# Side-chain replacements in a minibinder against TsaE

The target is the tRNA threonylcarbamoyladenosine biosynthesis protein TsaE from the Parcubacteria group: MKKSTLVSNSPRATRALGSKVAKSILKLPVGKHAVVVSLEGDLGSGKTTFSQGFARGLGVKERVSSPTFVIMKPYKLKTKNYKLFYHIDCYRLKSPKELLELHWKDIVKNPRAIALVEWGNRVQHLLPRDAFHIRFKHAI

The starting design is a 76-residue minibinder: NSPLKIEILYFPDGNTEDVDPDSDENEPFKVVMGDDDTDEELDEIEDKIFEFLLSVRKEFKELEALEALESEESSQ

Predicted complex (target, then binder):
Amino acid sequence: MKKSTLVSNSPRATRALGSKVAKSILKLPVGKHAVVVSLEGDLGSGKTTFSQGFARGLGVKERVSSPTFVIMKPYKLKTKNYKLFYHIDCYRLKSPKELLELHWKDIVKNPRAIALVEWGNRVQHLLPRDAFHIRFKHAI
Amino acid sequence: NSPLKIEILYFPDGNTEDVDPDSDENEPFKVVMGDDDTDEELDEIEDKIFEFLLSVRKEFKELEALEALESEESSQ
């Protein structure tokens, strides 16, 4: 296990951090499959605020909100290396099969895709081995 | 106004079970972000995040190469 710890003192800092993680991902060389980021933490732990900053850091101009009812929302990216961003919210999933029915395997196979998976612990076995897991906890 | 701890984790064996929360053995950096960070401080944080992510990608690529070699040898 490898770990890096960041402490955020405000919603603005959380949003800025999300943007910086996204910009860092955009600098990664294109690999063999999609870059998958799993957001994990209790309700109200800052995942949505982070997600808004993340999408902005990717250059998404539309307003971004958690796709709780539709599970998955795609966005086109205008960067050299990465072309598609998938925002996924597993909070309301009844089973991981619902994500498979949305063609999750094809998304993962696309090396120019970035997937941000809120509540990704609910589909842990569907995440690639090199997924980045981001855990949100209250400090102290 | 509670501070929020944000941990970026990688699990090379795919096992995401909780480990000892007091273990820092594989943690390359810790960073605190506030509202008053300068642009230069934010750029330094981005650089540290990038180096961490890149190191994970390199480690995973090396692991895959080792696994492929071991699989080829066992087919003999």
């Amino acid at each position: 296990m490898k770990k890096s710890t960041l402490v955020s003192n405000s919603p603005r800092a959380t949003r800025a951090l999300g943007s910086k993680v996204a910009k860092s991902i955009l600098k990664l060389p294109v690999g063999k499959h999609a870059v998958v980021v799993s957001l994990e933490g209790d309700l109200g732990s800052g995942k949505t605020t982070f997600s808004q900053g993340f999408a902005r850091g990717l250059g998404v101009k539309e307003r971004v909100s958690s796709p709780t009812f539709v599970i998955m929302k795609p966005y086109k990216l205008k960067t050299k290396n990465y072309k598609l961003f998938y925002h996924i919210d597993c909070y309301r999933l009844k089973s991981p099969k619902e994500l498979l029915e949305l063609h999750w395997k094809d998304i993962v196979k696309n090396p120019r895709a970035i997937a941000l998976v809120e509540w990704g612990n609910r589909v842990q076995h569907l995440l690639p081995r090199d997924a980045f897991h981001i855990r949100f906890k209250h400090a102290i | 106004n509670s501070p929020l701890k944000i941990e970026i984790l990688y699990f090379p064996d795919g096992n995401t079970e909780d480990v000892d929360p007091d273990s820092d053995e594989n943690e390359p950096f810790k960073v605190v972000m506030g509202d008053d960070d300068t642009d230069e401080e934010l750029d330094e944080i981005e650089d540290k995040i990038f180096e961490f992510l890149l190191s994970v990608r390199k480690e995973f690529k090396e692991l895959e190469a080792l696994e492929a070699l071991e699989s080829e040898e066992s087919s003999q």

The binder's first strand runs between two target strands, pairing with K2 to S8 on one side and H133 to K137 on the other. A long loop leads to a second strand, which also pairs with the target's N-terminal segment. The binder's helix covers hydrophobic target residues, including V21, I25, L28 and F132, bordered by lysines.

The structures and all shifts in binding described here come from computation, with no laboratory measurement. Each candidate is built on and compared with the working design, the best one so far.

## L53N

What does L53N do in the binder's helix?

It is predicted to be severely damaging, so the starting design stays. Leucine sits among target S24, I25, L28 and F132. Asparagine hydrogen bonds to S24 and still meets L28 and F132, but loses I25. The new bond probably cannot repay the cost of placing a polar amide in such greasy surroundings.

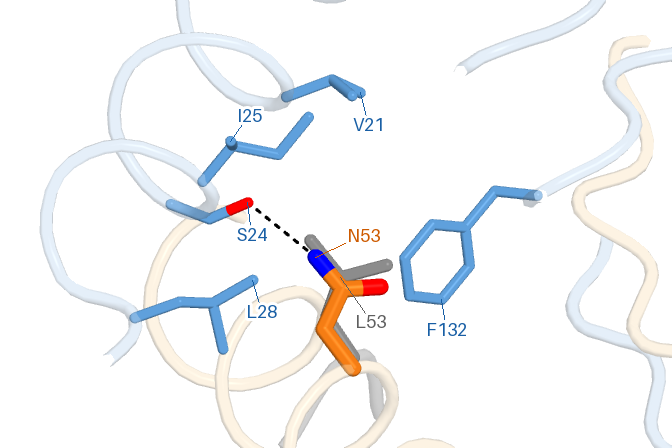
Binder L53N near target S24, I25, L28 and F132, with the old side chain gray, the new one orange and target residues blue. Each close-up shows one of several predicted models, with close polar atoms joined by dashes; the text follows the consensus of the predictions, so the two can differ.

## Y10W

How does Y10W, at the end of the first strand, fare?

This candidate outperforms the start in silico and becomes the working design. Tryptophan keeps tyrosine's backbone pairing with target K2 and its contacts with K2 and D130, while adding a hydrogen bond to the backbone of target R129. That bond may help, as may a new contact between binder P12 and target M1.

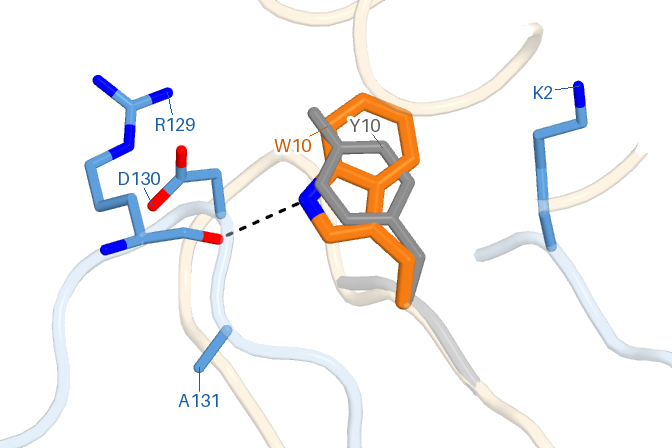
Binder Y10W with target K2, R129 and D130.

## P28V/M33L

What comes of P28V/M33L, in the long loop and second strand?

The pair is predicted to be advantageous and is carried forward. Proline only grazes target K3, whereas valine forms a backbone hydrogen bond with it, plausibly because valine has the amide hydrogen that proline lacks and suits an extended chain. Binder L33 keeps methionine's pairing with target V7 and N9 and its contacts with A13 and L17, giving up A16. Neither replacement is tested alone, so the credit cannot be divided.

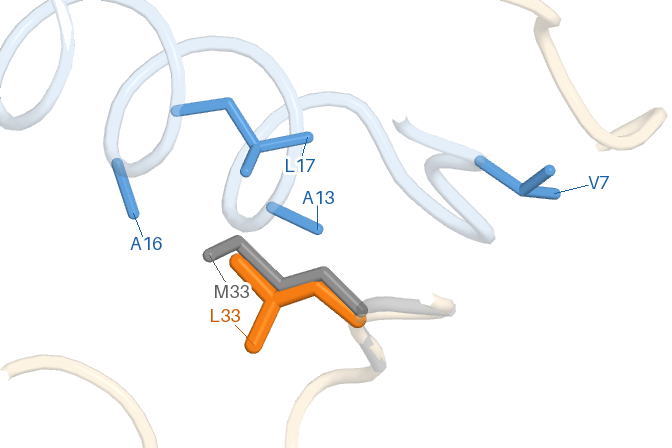
Binder M33L with target V7, A13, A16 and L17.

## K5R

Does K5R in the first strand make a difference?

It is predicted to be tolerated, without benefit, and lysine stays. Both residues lie against target T5 and K137 and pair with the K137 backbone. Arginine also brings its positive charge near target K3, with no evident net penalty.

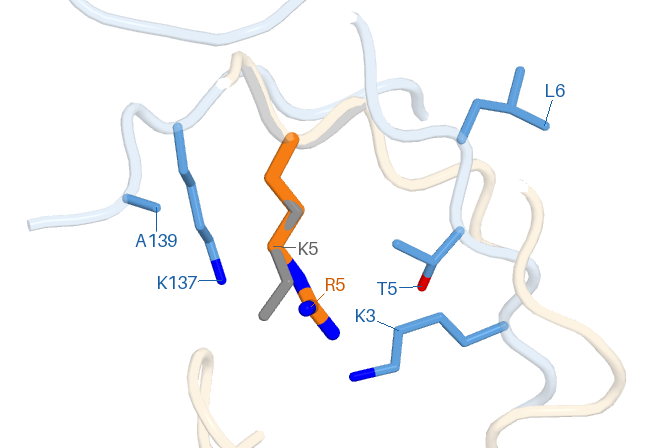
Binder K5R with target K3, T5 and K137.

## E27N

How does the long loop respond to E27N?

The candidate draws level with the working design in silico and is not kept. Asparagine preserves glutamate's hydrogen bond to target T5, adds one to the T5 backbone and rests against target K3. A negative charge appears unnecessary here, and the extra contacts bring no clear gain.

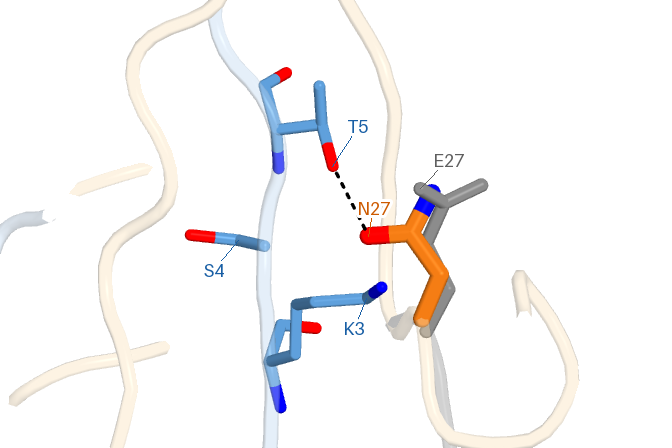
Binder E27N with target K3, S4 and T5.

## E7Q/D24V

What happens when E7Q/D24V removes two negative charges?

The candidate outperforms the working design in silico, and both replacements are kept. In the first strand, glutamate forms salt bridges with target K3 and K137. Glutamine trades these for packing and a hydrogen bond with target T5, while staying paired with the R135 backbone. Binder loop position 24 hardly reaches target K3 before or after. Either replacement could be responsible, but those salt bridges are evidently dispensable in the model.

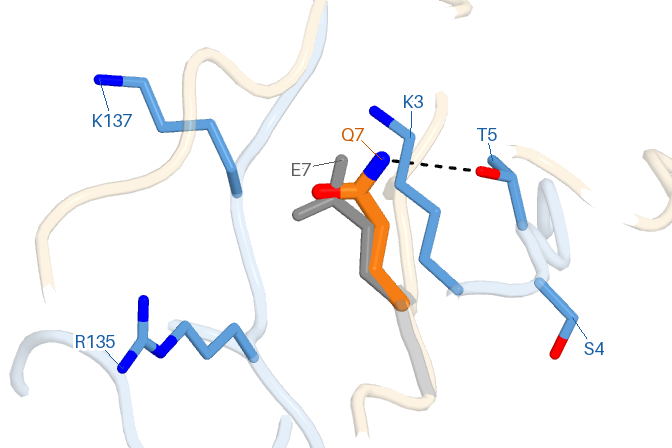
Binder E7Q with target K3, T5, R135 and K137.

## F29T/F52I

What is the effect of F29T/F52I, in the second strand and helix?

The predicted damage is large, and both phenylalanines stay. Binder F29 covers target S4 and L6, while threonine retains only the backbone pairing with T5. Binder F52 spans target K2, K3 and S4, while isoleucine reaches S4 alone. The two rings probably shelter the target's N-terminal strand in a way that smaller side chains cannot, though their separate shares are unknown.

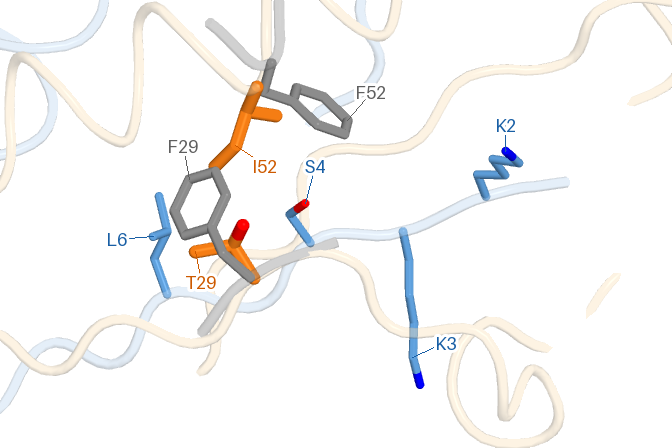
Binder F29T/F52I with target K2, K3, S4 and L6.

## L9D/E25Y

How does L9D/E25Y, in the first strand and long loop, compare?

It underperforms by a wide margin in silico and is dropped. Leucine lies against target K3, H133 and R135. Aspartate keeps the H133 backbone pairing but exchanges that packing for an R135 salt bridge and contact with target M1. Binder position 25 goes from brushing target K3 to having no stable partner. Lost nonpolar cover at position 9 is a likely cause, although the tyrosine may contribute.

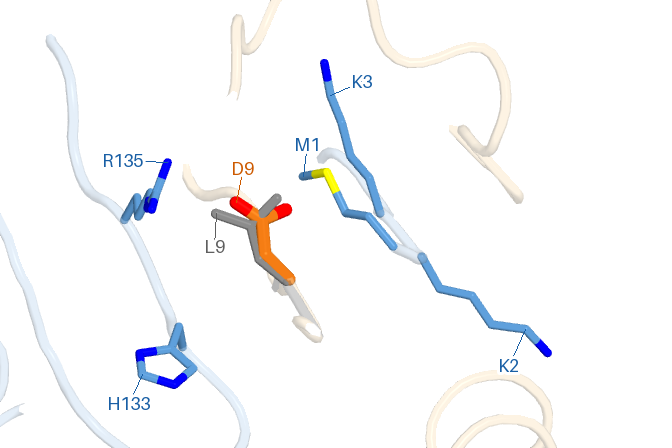
Binder L9D with target M1, K3, H133 and R135.

## V31L/V32Y

What does V31L/V32Y do to the second strand?

The pair is predicted to be neutral, so the valines remain. Binder L31 keeps the backbone bonds to target T5 and V7 but loses valine's contact with L6. Binder Y32 rests on target V7 just as valine does. Backbone pairing may matter more here than side-chain size.

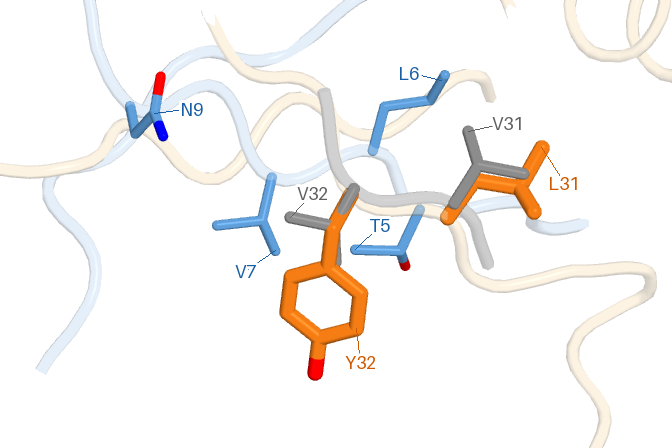
Binder V31L/V32Y with target T5, L6, V7 and N9.

## I49T/V56K

How does the helix take I49T/V56K?

This combination is predicted to be highly damaging and is set aside. Isoleucine touches target L6, K20, V21 and S24, of which threonine keeps only V21 and S24. At binder position 56, valine's contact with target F132 gives way to lysine lying against target K2. Both replacements withdraw hydrophobic contact, and one brings like charges together, so either could account for the loss.

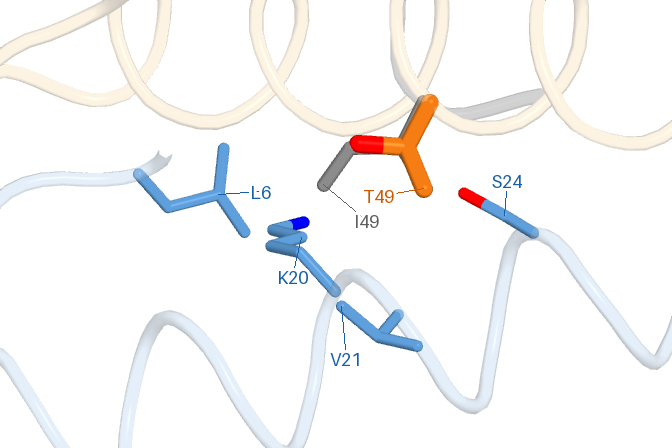
Binder I49T with target L6, K20, V21 and S24.

## I8V/E59R

Where does I8V/E59R, in the first strand and helix, leave the design?

In silico it underperforms heavily, and the working design stands. Valine preserves isoleucine's pairing with target S4 and contact with I134, though with less bulk. At binder position 59, glutamate forms a salt bridge with target K2, which arginine scarcely contacts. The charge reversal is the more visible explanation, but the smaller valine cannot be excluded.

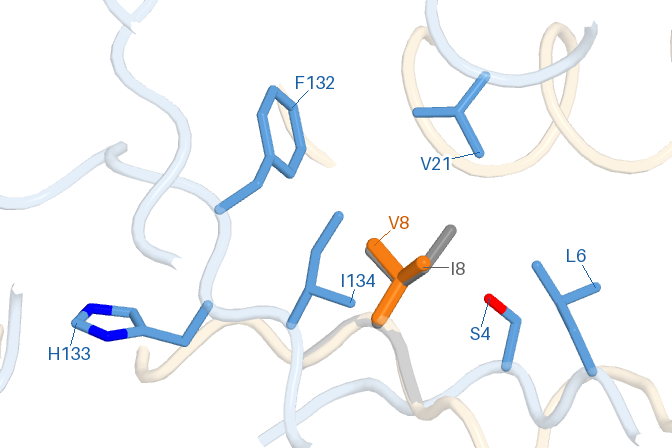
Binder I8V with target S4, L6 and I134.

## W10S

What follows from W10S at the end of the first strand?

Serine is predicted to be tolerated, though tryptophan stays. The backbone pairing with target K2 survives, while packing on K2 and D130 and the bond to R129 disappear. New backbone bonds from binder T16 and D20 to target R135 and K3 may compensate. The local contacts do not explain why tryptophan improves on tyrosine earlier yet only matches serine in this later background.

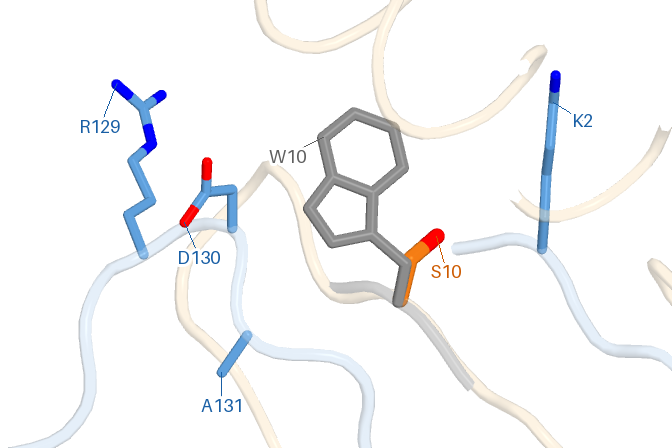
Binder W10S with target K2, R129 and D130.

## Q7N/V32E

Does Q7N/V32E, with a replacement in each strand, shift the prediction?

The computed result is about the same, and neither is adopted. Asparagine keeps glutamine's hydrogen bonds with target T5 and the R135 backbone but no longer packs against T5. Glutamate holds valine's contact with target V7 and adds a hydrogen bond to N9. Both positions seem to allow some variety.

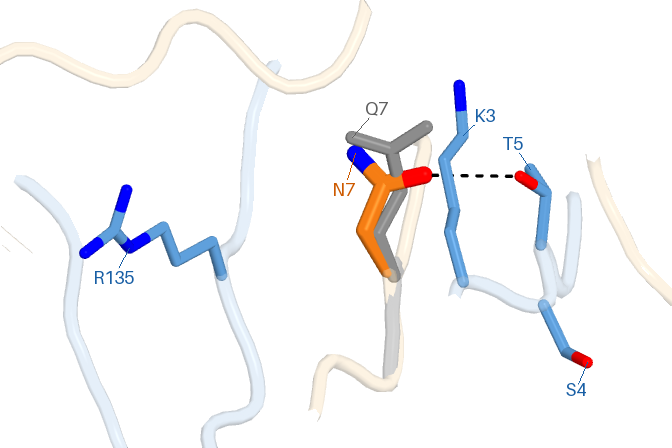
Binder Q7N with target T5 and R135.

## I8L/F60Y

What does I8L/F60Y bring to the first strand and helix?

It ties with the working design in silico and is not carried forward. Leucine retains isoleucine's pairing with target S4 and contact with I134, and adds packing against S4 and L6. Tyrosine lies against target R129 and D130 as phenylalanine does. Similar size and chemistry probably explain the even result.

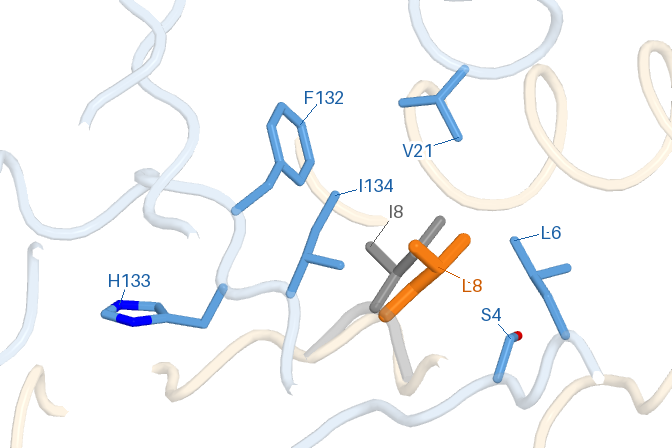
Binder I8L with target S4, L6 and I134.

## K5R/E67I

How does K5R/E67I, in the first strand and far along the helix, perform?

The pair is predicted to be tolerated, leaving the working design unchanged. Arginine keeps lysine's backbone bond with target K137 and adds contact with T5. Isoleucine gives up glutamate's salt bridge to target R129 and finds no lasting partner. Since K5R alone is also neutral, this outlying bridge appears to contribute little.

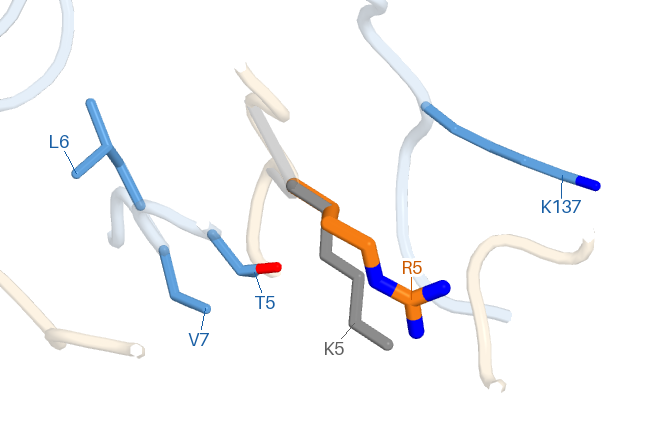
Binder K5R with target T5, V7 and K137.

## L9Y

What happens with L9Y in the first strand?

Tyrosine underperforms leucine in silico, so leucine stays. The ring keeps contact with target K3 and H133 and gains a hydrogen bond to target E40. However, position 9 and nearby binder F11 both stop packing against target R135. As with aspartate, a new polar interaction seems a poor substitute for leucine's fit.

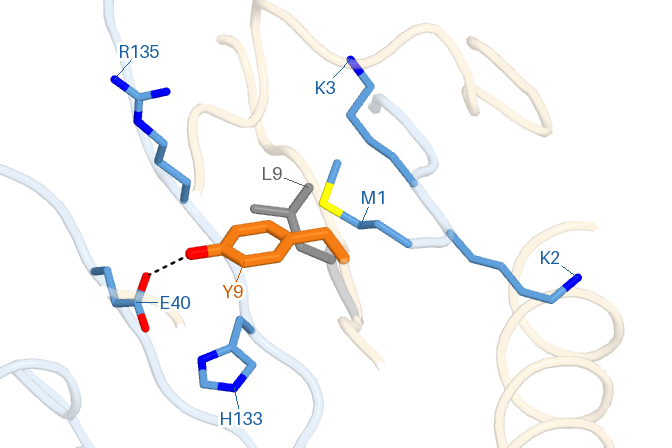
Binder L9Y with target K3, E40, H133 and R135.

## E27L/F52Y

What is the result of E27L/F52Y, in the long loop and helix?

The pair is predicted to be damaging and is not retained. Leucine loses glutamate's hydrogen bond to target T5 and lies against K3 and S4. Tyrosine keeps phenylalanine's contacts and adds hydrogen bonds to the backbone of target K2 and K3. The lost T5 bond, which the tolerated E27N preserves, may matter, or the hydroxyl may be costly to bury.

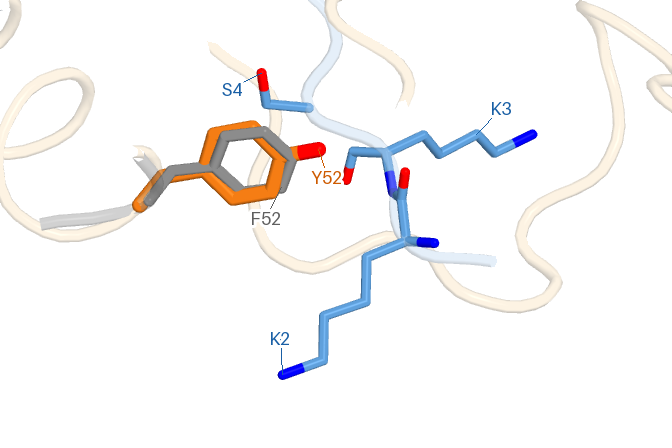
Binder F52Y with target K2, K3 and S4.

## G14Y/L53M

How does G14Y/L53M, also in the long loop and helix, fare?

This candidate underperforms in silico and is set aside. Glycine only skims target Q124 and R129, while tyrosine settles against Q124 and H133. Methionine keeps leucine's contacts with target I25, L28 and F132 but loses S24. The loop may need glycine's flexibility, or methionine may fit less snugly; the contacts do not settle which.

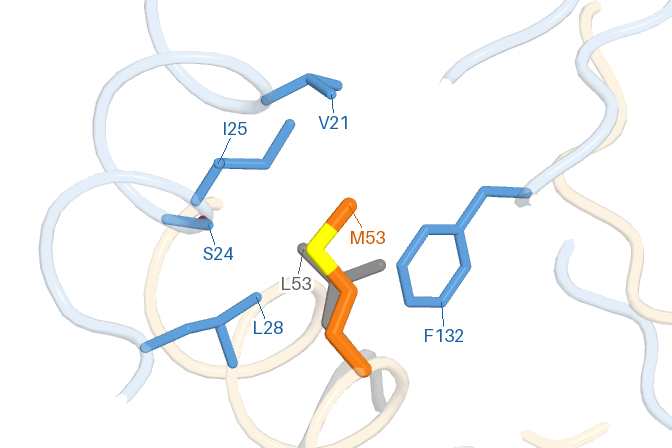
Binder L53M with target S24, I25, L28 and F132.

## E7Q/Y10W/D24V/P28V/M33L

Which design comes out best overall?

The one carrying E7Q/Y10W/D24V/P28V/M33L far outperforms the start in silico, and its interface is predicted with confidence. Its sequence is: NSPLKIQILWFPDGNTEDVDPDSVENEVFKVVLGDDDTDEELDEIEDKIFEFLLSVRKEFKELEALEALESEESSQ

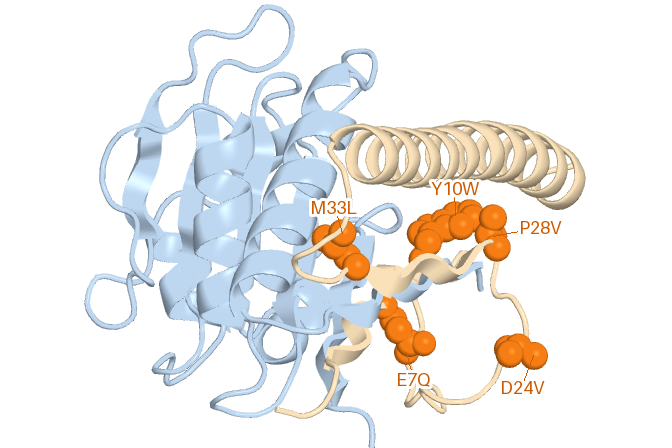
The whole complex, with the target pale blue, the binder pale orange and the E7Q/Y10W/D24V/P28V/M33L side chains as orange spheres.

What does this target want from a binder?

The predictions favor extensive backbone pairing through binder positions 4 to 10 and 28 to 33, covered by hydrophobic side chains. Along these stretches they favor isoleucine or leucine at 8, leucine at 9 and phenylalanine at 29, with valine at 28 and leucine at 33 supported as a pair. Positions 7 and 27 suit polar side chains that hydrogen bond to target T5. Tryptophan is preferred to tyrosine at 10, although serine is tolerated, and positions 5, 31, 32, 60 and 67 allow some latitude.

On the binder's helix, the predictions favor aliphatic I49, L53 and V56 against the target's V21, I25, L28 and F132 patch, F52 over the N-terminal strand, and acidic E59 beside target K2. Only L53 is tested alone; the others rest on paired replacements.

The predictions argue against polar residues on that hydrophobic patch, shrinking both rings at binder positions 29 and 52, aspartate or tyrosine at 9, and probably positive charge near target K2. An added hydrogen bond or salt bridge is no assurance of better predicted binding, especially when it displaces nonpolar packing.